# A nanobody against a BrnT family toxin, substitution by substitution

The starting design is a 118-residue nanobody that sits with all three CDR loops against a β-strand of its target, a BrnT family toxin from a Terriglobia bacterium. Every interface here is a model, and the effects on binding are predicted from those models rather than measured.

Target sequence: MNFDWDDANRKHVARHAIGQEEAEDALLIEPSEFELQDHDREDRGLCFGRSRRGRLLTVFYTVRRGKTRVVTAYDMTKEQQLLYFEGQ

Starting nanobody: QVQLVETGGGLVQAGGSLRLSCATSGFSVRSNFMGWYRQAPGKERELVASIRVLGYTNYADSVKGRFTISRDNAKNTISLEMNSLKPDDTAVYYCNIVGSGYRLRSNWGQGTQVTVSS

Computed backbone of the complex, before any changes:
Amino acid sequence: MNFDWDDANRKHVARHAIGQEEAEDALLIEPSEFELQDHDREDRGLCFGRSRRGRLLTVFYTVRRGKTRVVTAYDMTKEQQLLYFEGQ
Amino acid sequence: QVQLVETGGGLVQAGGSLRLSCATSGFSVRSNFMGWYRQAPGKERELVASIRVLGYTNYADSVKGRFTISRDNAKNTISLEMNSLKPDDTAVYYCNIVGSGYRLRSNWGQGTQVTVSS
């Protein structure tokens, strides 16, 4: 998976105290994906996953020019954790 | 409500090809991380090919370059094109959602048998 990072999305995830590596990990380490969020300009994937250190993250991503772009990421809510672990 | 029906299996000689199909209902293949699994006698079920919501595909090393997963959103199906088949590919093949446990309540189909003779 090739990632598309710039200052905009890097700063956006940093507002939730989430590093670039953690967000990437969550898309790669034991991912669980849910319904596609339809948006006017591009489709988004909703993914639950974890960092290599075990942090549980929710990641919204899109694909541009064959690269994966993290749109936002935050810690899973309690309800999202229940859904994630039920799926494992 | 959720149904998965696998078809397209059969007996083929080594080096042959098959195309498996998975008809789904009760959910959308467009919106779900989907996969093909296989289970040989005496072995655990293993994921061999998968397709992410936004189209990324992954393959087990044992099938990489020989198998291709695809999705048809209009027909609500996923497919597995299998080329250069080997006796070790002999198994019952199943499709399912990957990683969504509350949607996986007894949702396995009957599978489709693939038998590869030498």

Numbering is sequential along each chain, with no antibody scheme. In CDR1, R30 rests on target L36, and F33 covers target P31 and E33. In CDR2, R52 forms a salt bridge with target E33, the V53 backbone hydrogen-bonds to the same glutamate, L54 nestles against the sheet around target G45 and Y61, and Y56 meets target M1. CDR3 adds a hydrogen bond from the G99 backbone to target S32. This design is the first baseline, and a mutant replaces the baseline only by improving on it.

## Y102W

Tryptophan in place of CDR3 Y102 leaves computed binding about the same. The tyrosine only grazes target F34, L83 and E86. The larger indole settles against E86, apparently to little benefit, so the baseline stays.

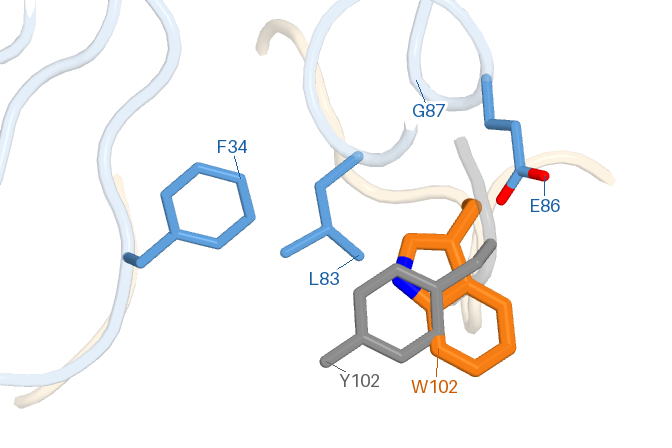
Y102W near target F34, L83, E86 and G87, with the old side chain gray, the new one orange and target residues blue. Throughout, dashed lines are the polar contacts of just the one model drawn; only those that persist from model to model count as bonds in the text.

## F33P/L54K/Y102H

This triple mutant is predicted to bind more weakly. It cannot be placed reliably on the target, so any explanation rests on the old contacts. Proline removes the ring covering target P31 and E33, and lysine brings a charge into the leucine's snug site. Either could hurt, but their effects cannot be separated from each other or from Y102H.

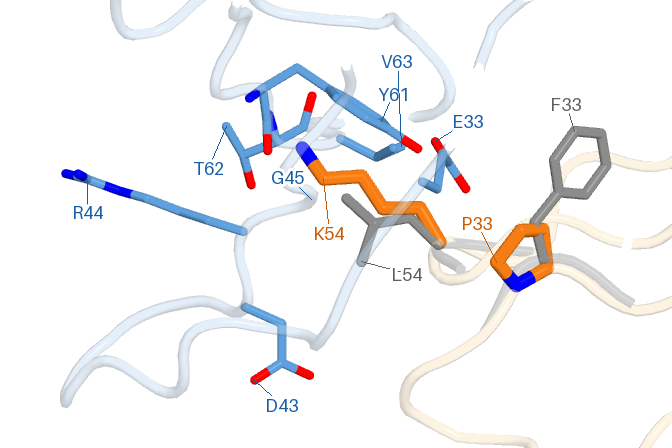
L54K and F33P laid onto the baseline pose, near target E33, D43, R44, Y61 and V63.

## Y102A

Cutting Y102 back to alanine has essentially no predicted effect. The alanine makes no lasting contact, and binder R30 loses its packing against target L36. The aromatic ring seems dispensable in this pose, but the substitution is not kept.

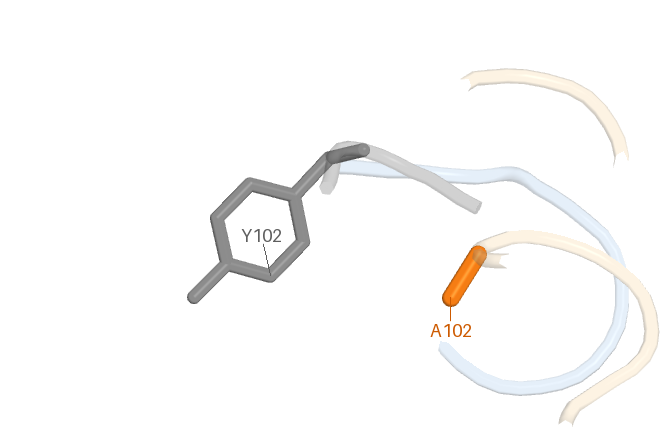
Y102A with the old binder laid onto the new pose and no target residue close enough to draw.

## L54W/G99H/S100T

Computed binding goes down with these three substitutions, and no dependable pose emerges. Tryptophan may be too bulky for the leucine's site, while histidine could disturb the backbone through which G99 bonds to target S32. S100 had only glancing contacts, though its replacement may also contribute.

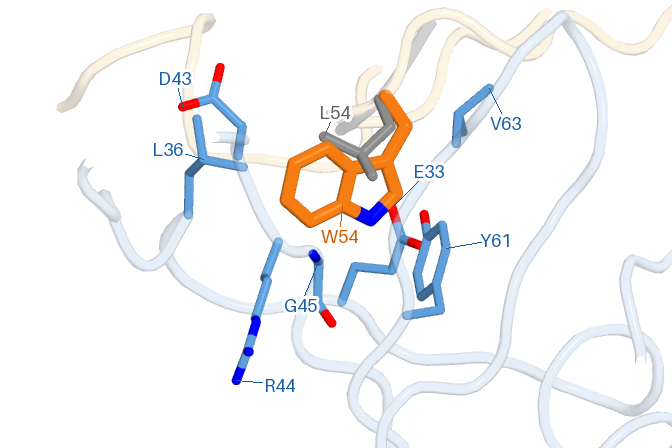
L54W laid onto the baseline pose, among target L36, D43, R44, G45, Y61 and V63.

## V53N

Asparagine at CDR2 position 53 is predicted to destabilize the complex. Besides its backbone hydrogen bond, the valine packs against target E33 and L36. The mutant's placement is uncertain, but a polar amide is plausibly a poor substitute for that compact, nonpolar surface.

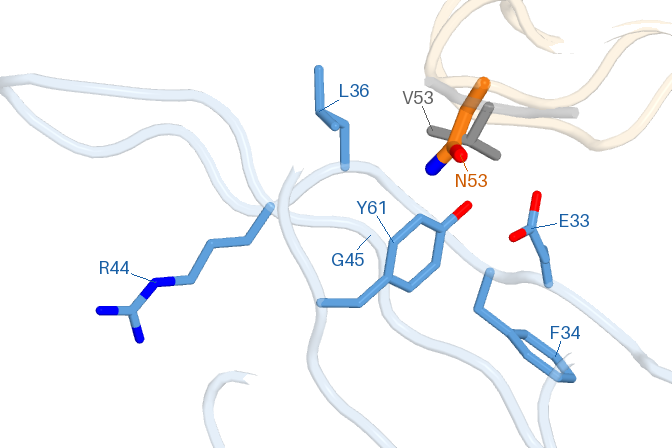
V53N laid onto the baseline pose, beside target E33, F34, L36 and Y61.

## F33G

Replacing CDR1 F33 with glycine is expected to reduce affinity. The model no longer settles on a binding mode. Glycine takes away the ring lying over target P31 and E33 and probably loosens the loop as well.

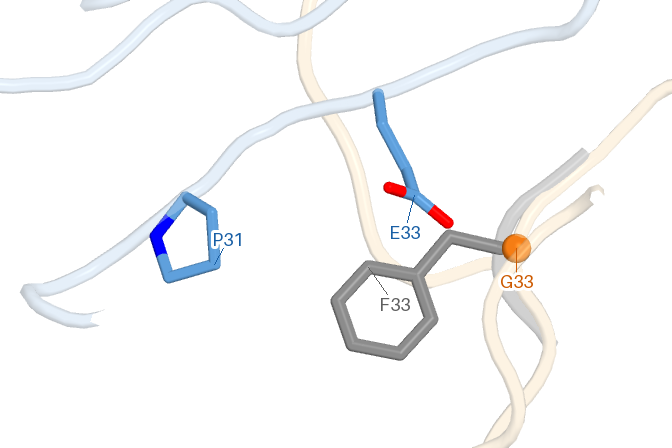
F33G opposite target P31 and E33.

## S31I

The predicted effect of S31I in CDR1 is negative. The serine merely brushes target F34, E35 and L36, and the mutant has no trustworthy pose, so the contacts do not explain the loss. There may be too little room for a branched side chain.

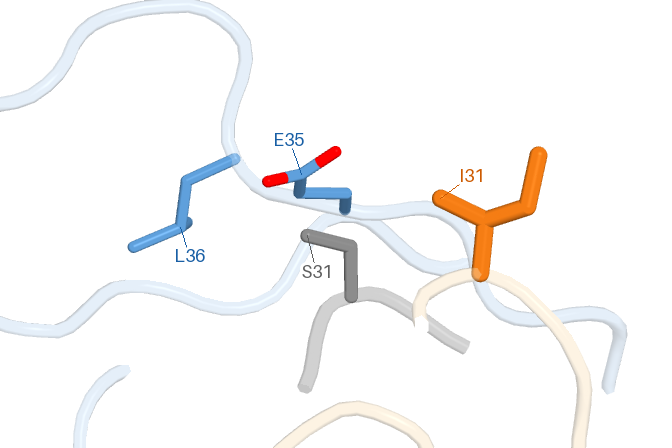
S31I next to target E35 and L36.

## F33Y/L54I/Y56F

Together these substitutions lower computed binding. Each is conservative: a hydroxyl is added over target P31 and E33, a branch moves against the sheet, and a hydroxyl is removed near target M1. The fit may be sensitive to fine details of shape, but the pose is unresolved and no single change can be blamed.

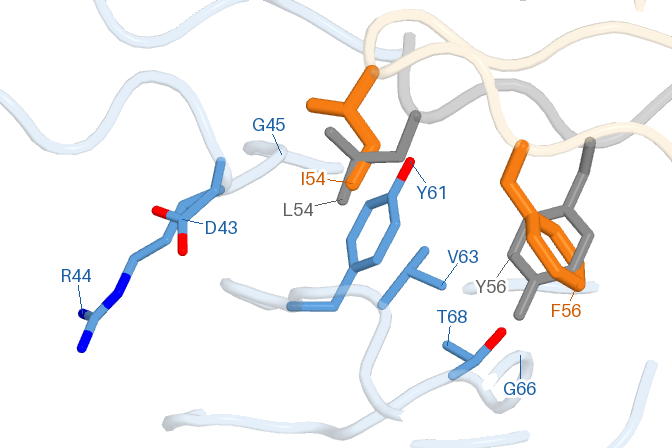
L54I and Y56F near target D43, R44, Y61, V63 and T68.

## R52Y/Y56S/Y102E

This combination is predicted to bind more weakly, leaving the starting design as the baseline. No convincing pose is found. Tyrosine cannot reproduce the R52 salt bridge to target E33 and may also lose its hydrogen bond to the target L27 backbone. Serine offers target M1 less surface, and glutamate could bring like charge near target E86, so several causes are possible.

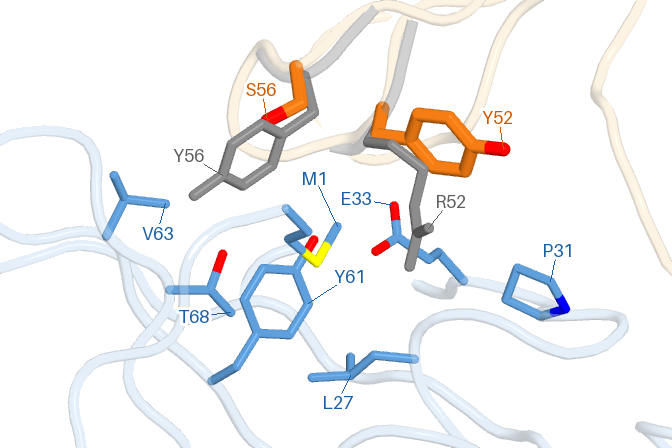
R52Y and Y56S laid onto the baseline pose, with target M1, L27, P31, E33 and T68.

## N32R

With arginine at CDR1 position 32, computed binding goes up sharply. The asparagine had no stable partner, whereas the arginine lies against target F34 and hydrogen-bonds to the backbone of the target's terminal Q88. Its length probably lets it span the gap between them.

The pose also shifts. Binder R30 gains a salt bridge to target E35, S31 pairs backbone to backbone with that residue, and R52 picks up target M1. These gains appear to outweigh the packing that binder R30 and V53 lose on target L36. N32R is carried forward as the baseline.

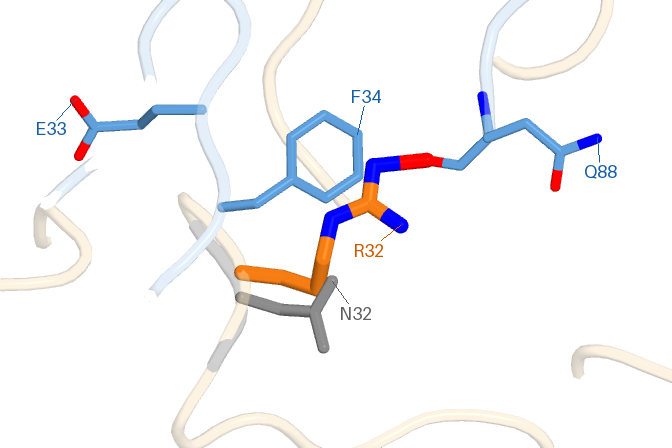
N32R with target E33, F34 and Q88.

## L54N

On the new baseline, L54N is expected to reduce affinity greatly. The leucine contacts target D43, R44, G45, Y61, T62 and V63, and with asparagine the nanobody has no well-defined position. The two side chains are similar in size, which suggests that the cost lies in burying a polar amide.

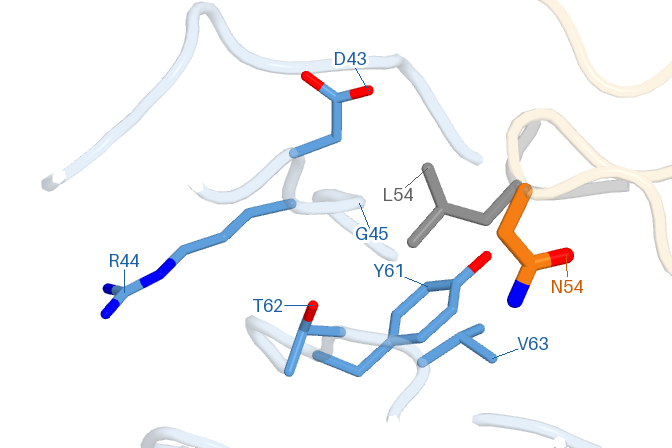
L54N laid onto the baseline pose, against target D43 to G45 and Y61 to V63.

## L54R

Arginine at the same position is predicted to destabilize the complex severely. Again the pose is unreliable. Although target D43 offers an opposite charge, target R44 is also close, and the site seems better suited to nonpolar packing than to a long, charged group. The baseline keeps its leucine.

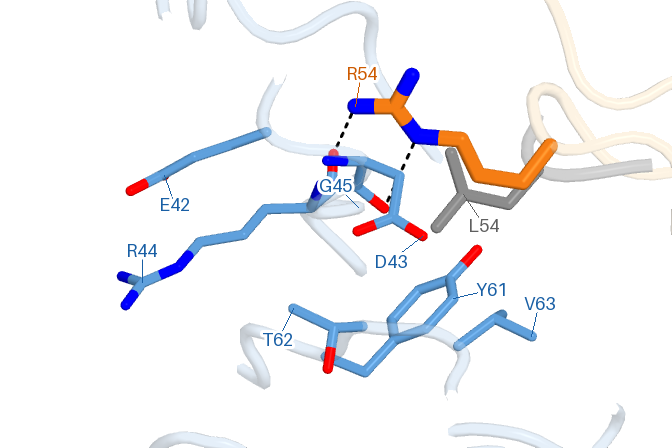
L54R among target E42, D43, R44, Y61 and V63.

## V98I

The CDR3 mutant V98I is predicted to bind much more tightly and becomes the baseline. Its contacts do not account for so large a gain, since isoleucine, like valine, only skims target P31 and S32. Nearby, the hydrogen bond from binder S100 moves from the backbone of target Y84 to its side chain. The extra carbon may adjust how CDR3 sits, but that is conjecture.

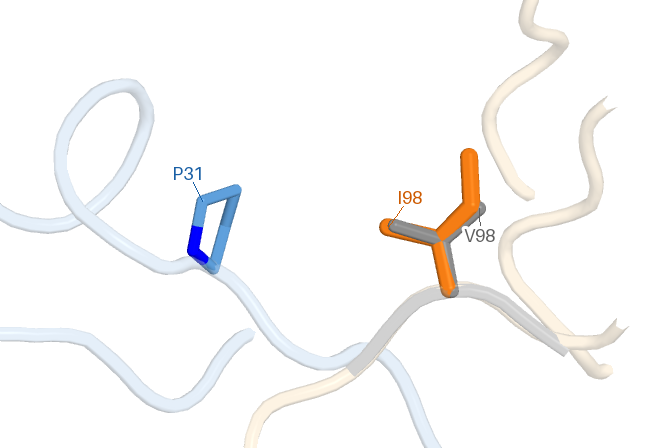
V98I beside target P31.

## R32K

Exchanging R32 for lysine has a strongly negative predicted effect. In this baseline the arginine packs against target F34 and hydrogen-bonds to the target E33 backbone, while lysine hardly engages either. Backbone pairings also disappear between binder S31 and target E35, and between binder Y102 and target E86. Positive charge alone seems insufficient, and the flat guanidinium, with its several donors, is probably what matters. R32 stays.

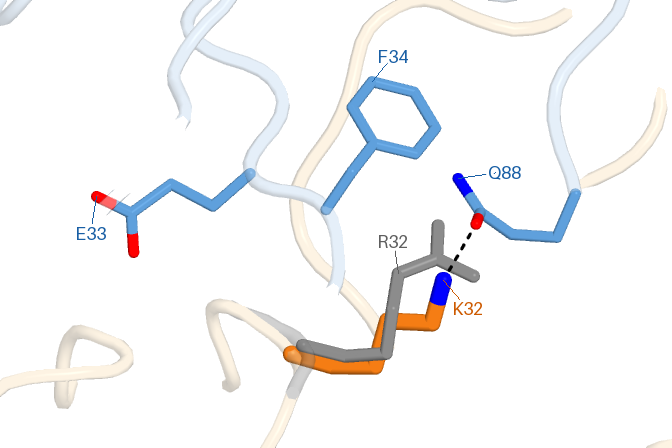
R32K near target E33, F34 and Q88.

## L54V/S100V/Y102M

This set is predicted to stabilize the complex, and all three substitutions join the baseline. V54 remains nonpolar and holds target D43, R44, Y61 and V63, while letting go of G45 and T62. V100 trades the serine's hydrogen bonds to target E30, S32 and Y84 for packing against E30 and Y84. M102 keeps the backbone bond to target F85 but loses the one to E86, along with the tyrosine's packing on both.

Meanwhile binder Y56 gives up its hydrogen bond to the target M1 backbone, bonds to target T68 and leans on target V63. The gain could come from this rearrangement or from the nonpolar contact at position 100, but no substitution can be credited alone.

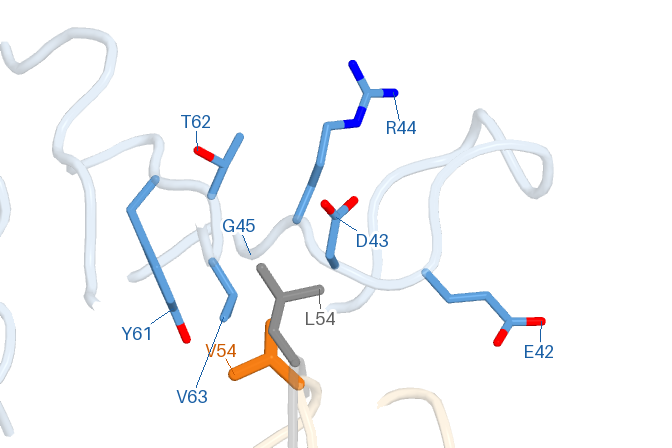
L54V against target E42 to G45 and Y61 to V63.

## G101K

Computed binding falls steeply when lysine replaces G101 in CDR3, so the glycine is retained. The lysine reaches target F85, and binder R105 gains contact with target Q88. However, backbone hydrogen bonds from binder 101, 102 and 103 to target Y84, F85 and E86 all vanish, as does R103's packing on E86. Glycine probably permits a loop conformation that fits the end of this target helix.

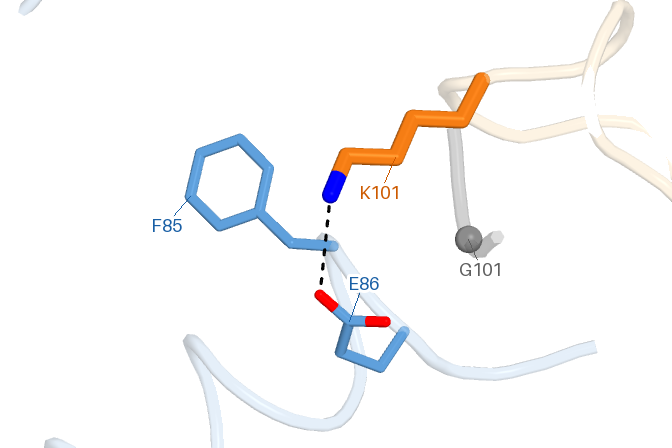
G101K beside target F85 and E86, with the old binder laid onto the new pose.

## N32R/L54V/V98I/S100V/Y102M

The best design overall carries these five substitutions. Its interface is modelled with confidence, and it is predicted to bind far more tightly than the starting nanobody.

Final sequence: QVQLVETGGGLVQAGGSLRLSCATSGFSVRSRFMGWYRQAPGKERELVASIRVVGYTNYADSVKGRFTISRDNAKNTISLEMNSLKPDDTAVYYCNIIGVGMRLRSNWGQGTQVTVSS

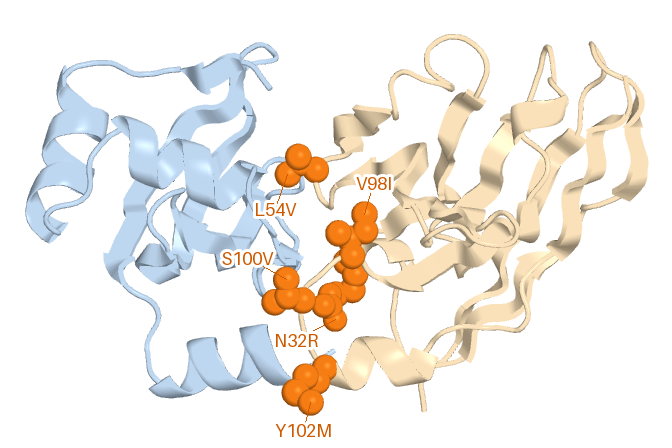
The whole final complex, with the target pale blue, the binder pale orange and side chains that differ from the start as orange spheres.

## What this target wants from a binder

Along the acidic target stretch from P31 to E35, the predictions favor arginines supported by close packing. Binder R30 and R52 pair with target E35 and E33, while R32 links that stretch to target Q88. An aromatic F33, a small S31 and a nonpolar V53 complete this surface.

Against the sheet around target Y61 and V63, the models prefer a modest aliphatic residue at binder position 54, leucine or valine, with Y56 alongside to bond to target T68. At the target's C-terminal helix, they favor a CDR3 with I98 and G101 that binds largely through its backbone. Valine fits at binder position 100, though it is tested only in combination, and position 102 accepts varied side chains.

The changes to avoid, as predicted, are polar or charged residues at binder position 54, asparagine at 53, isoleucine at 31, loss of the ring at 33, and lysine at either 32 or 101.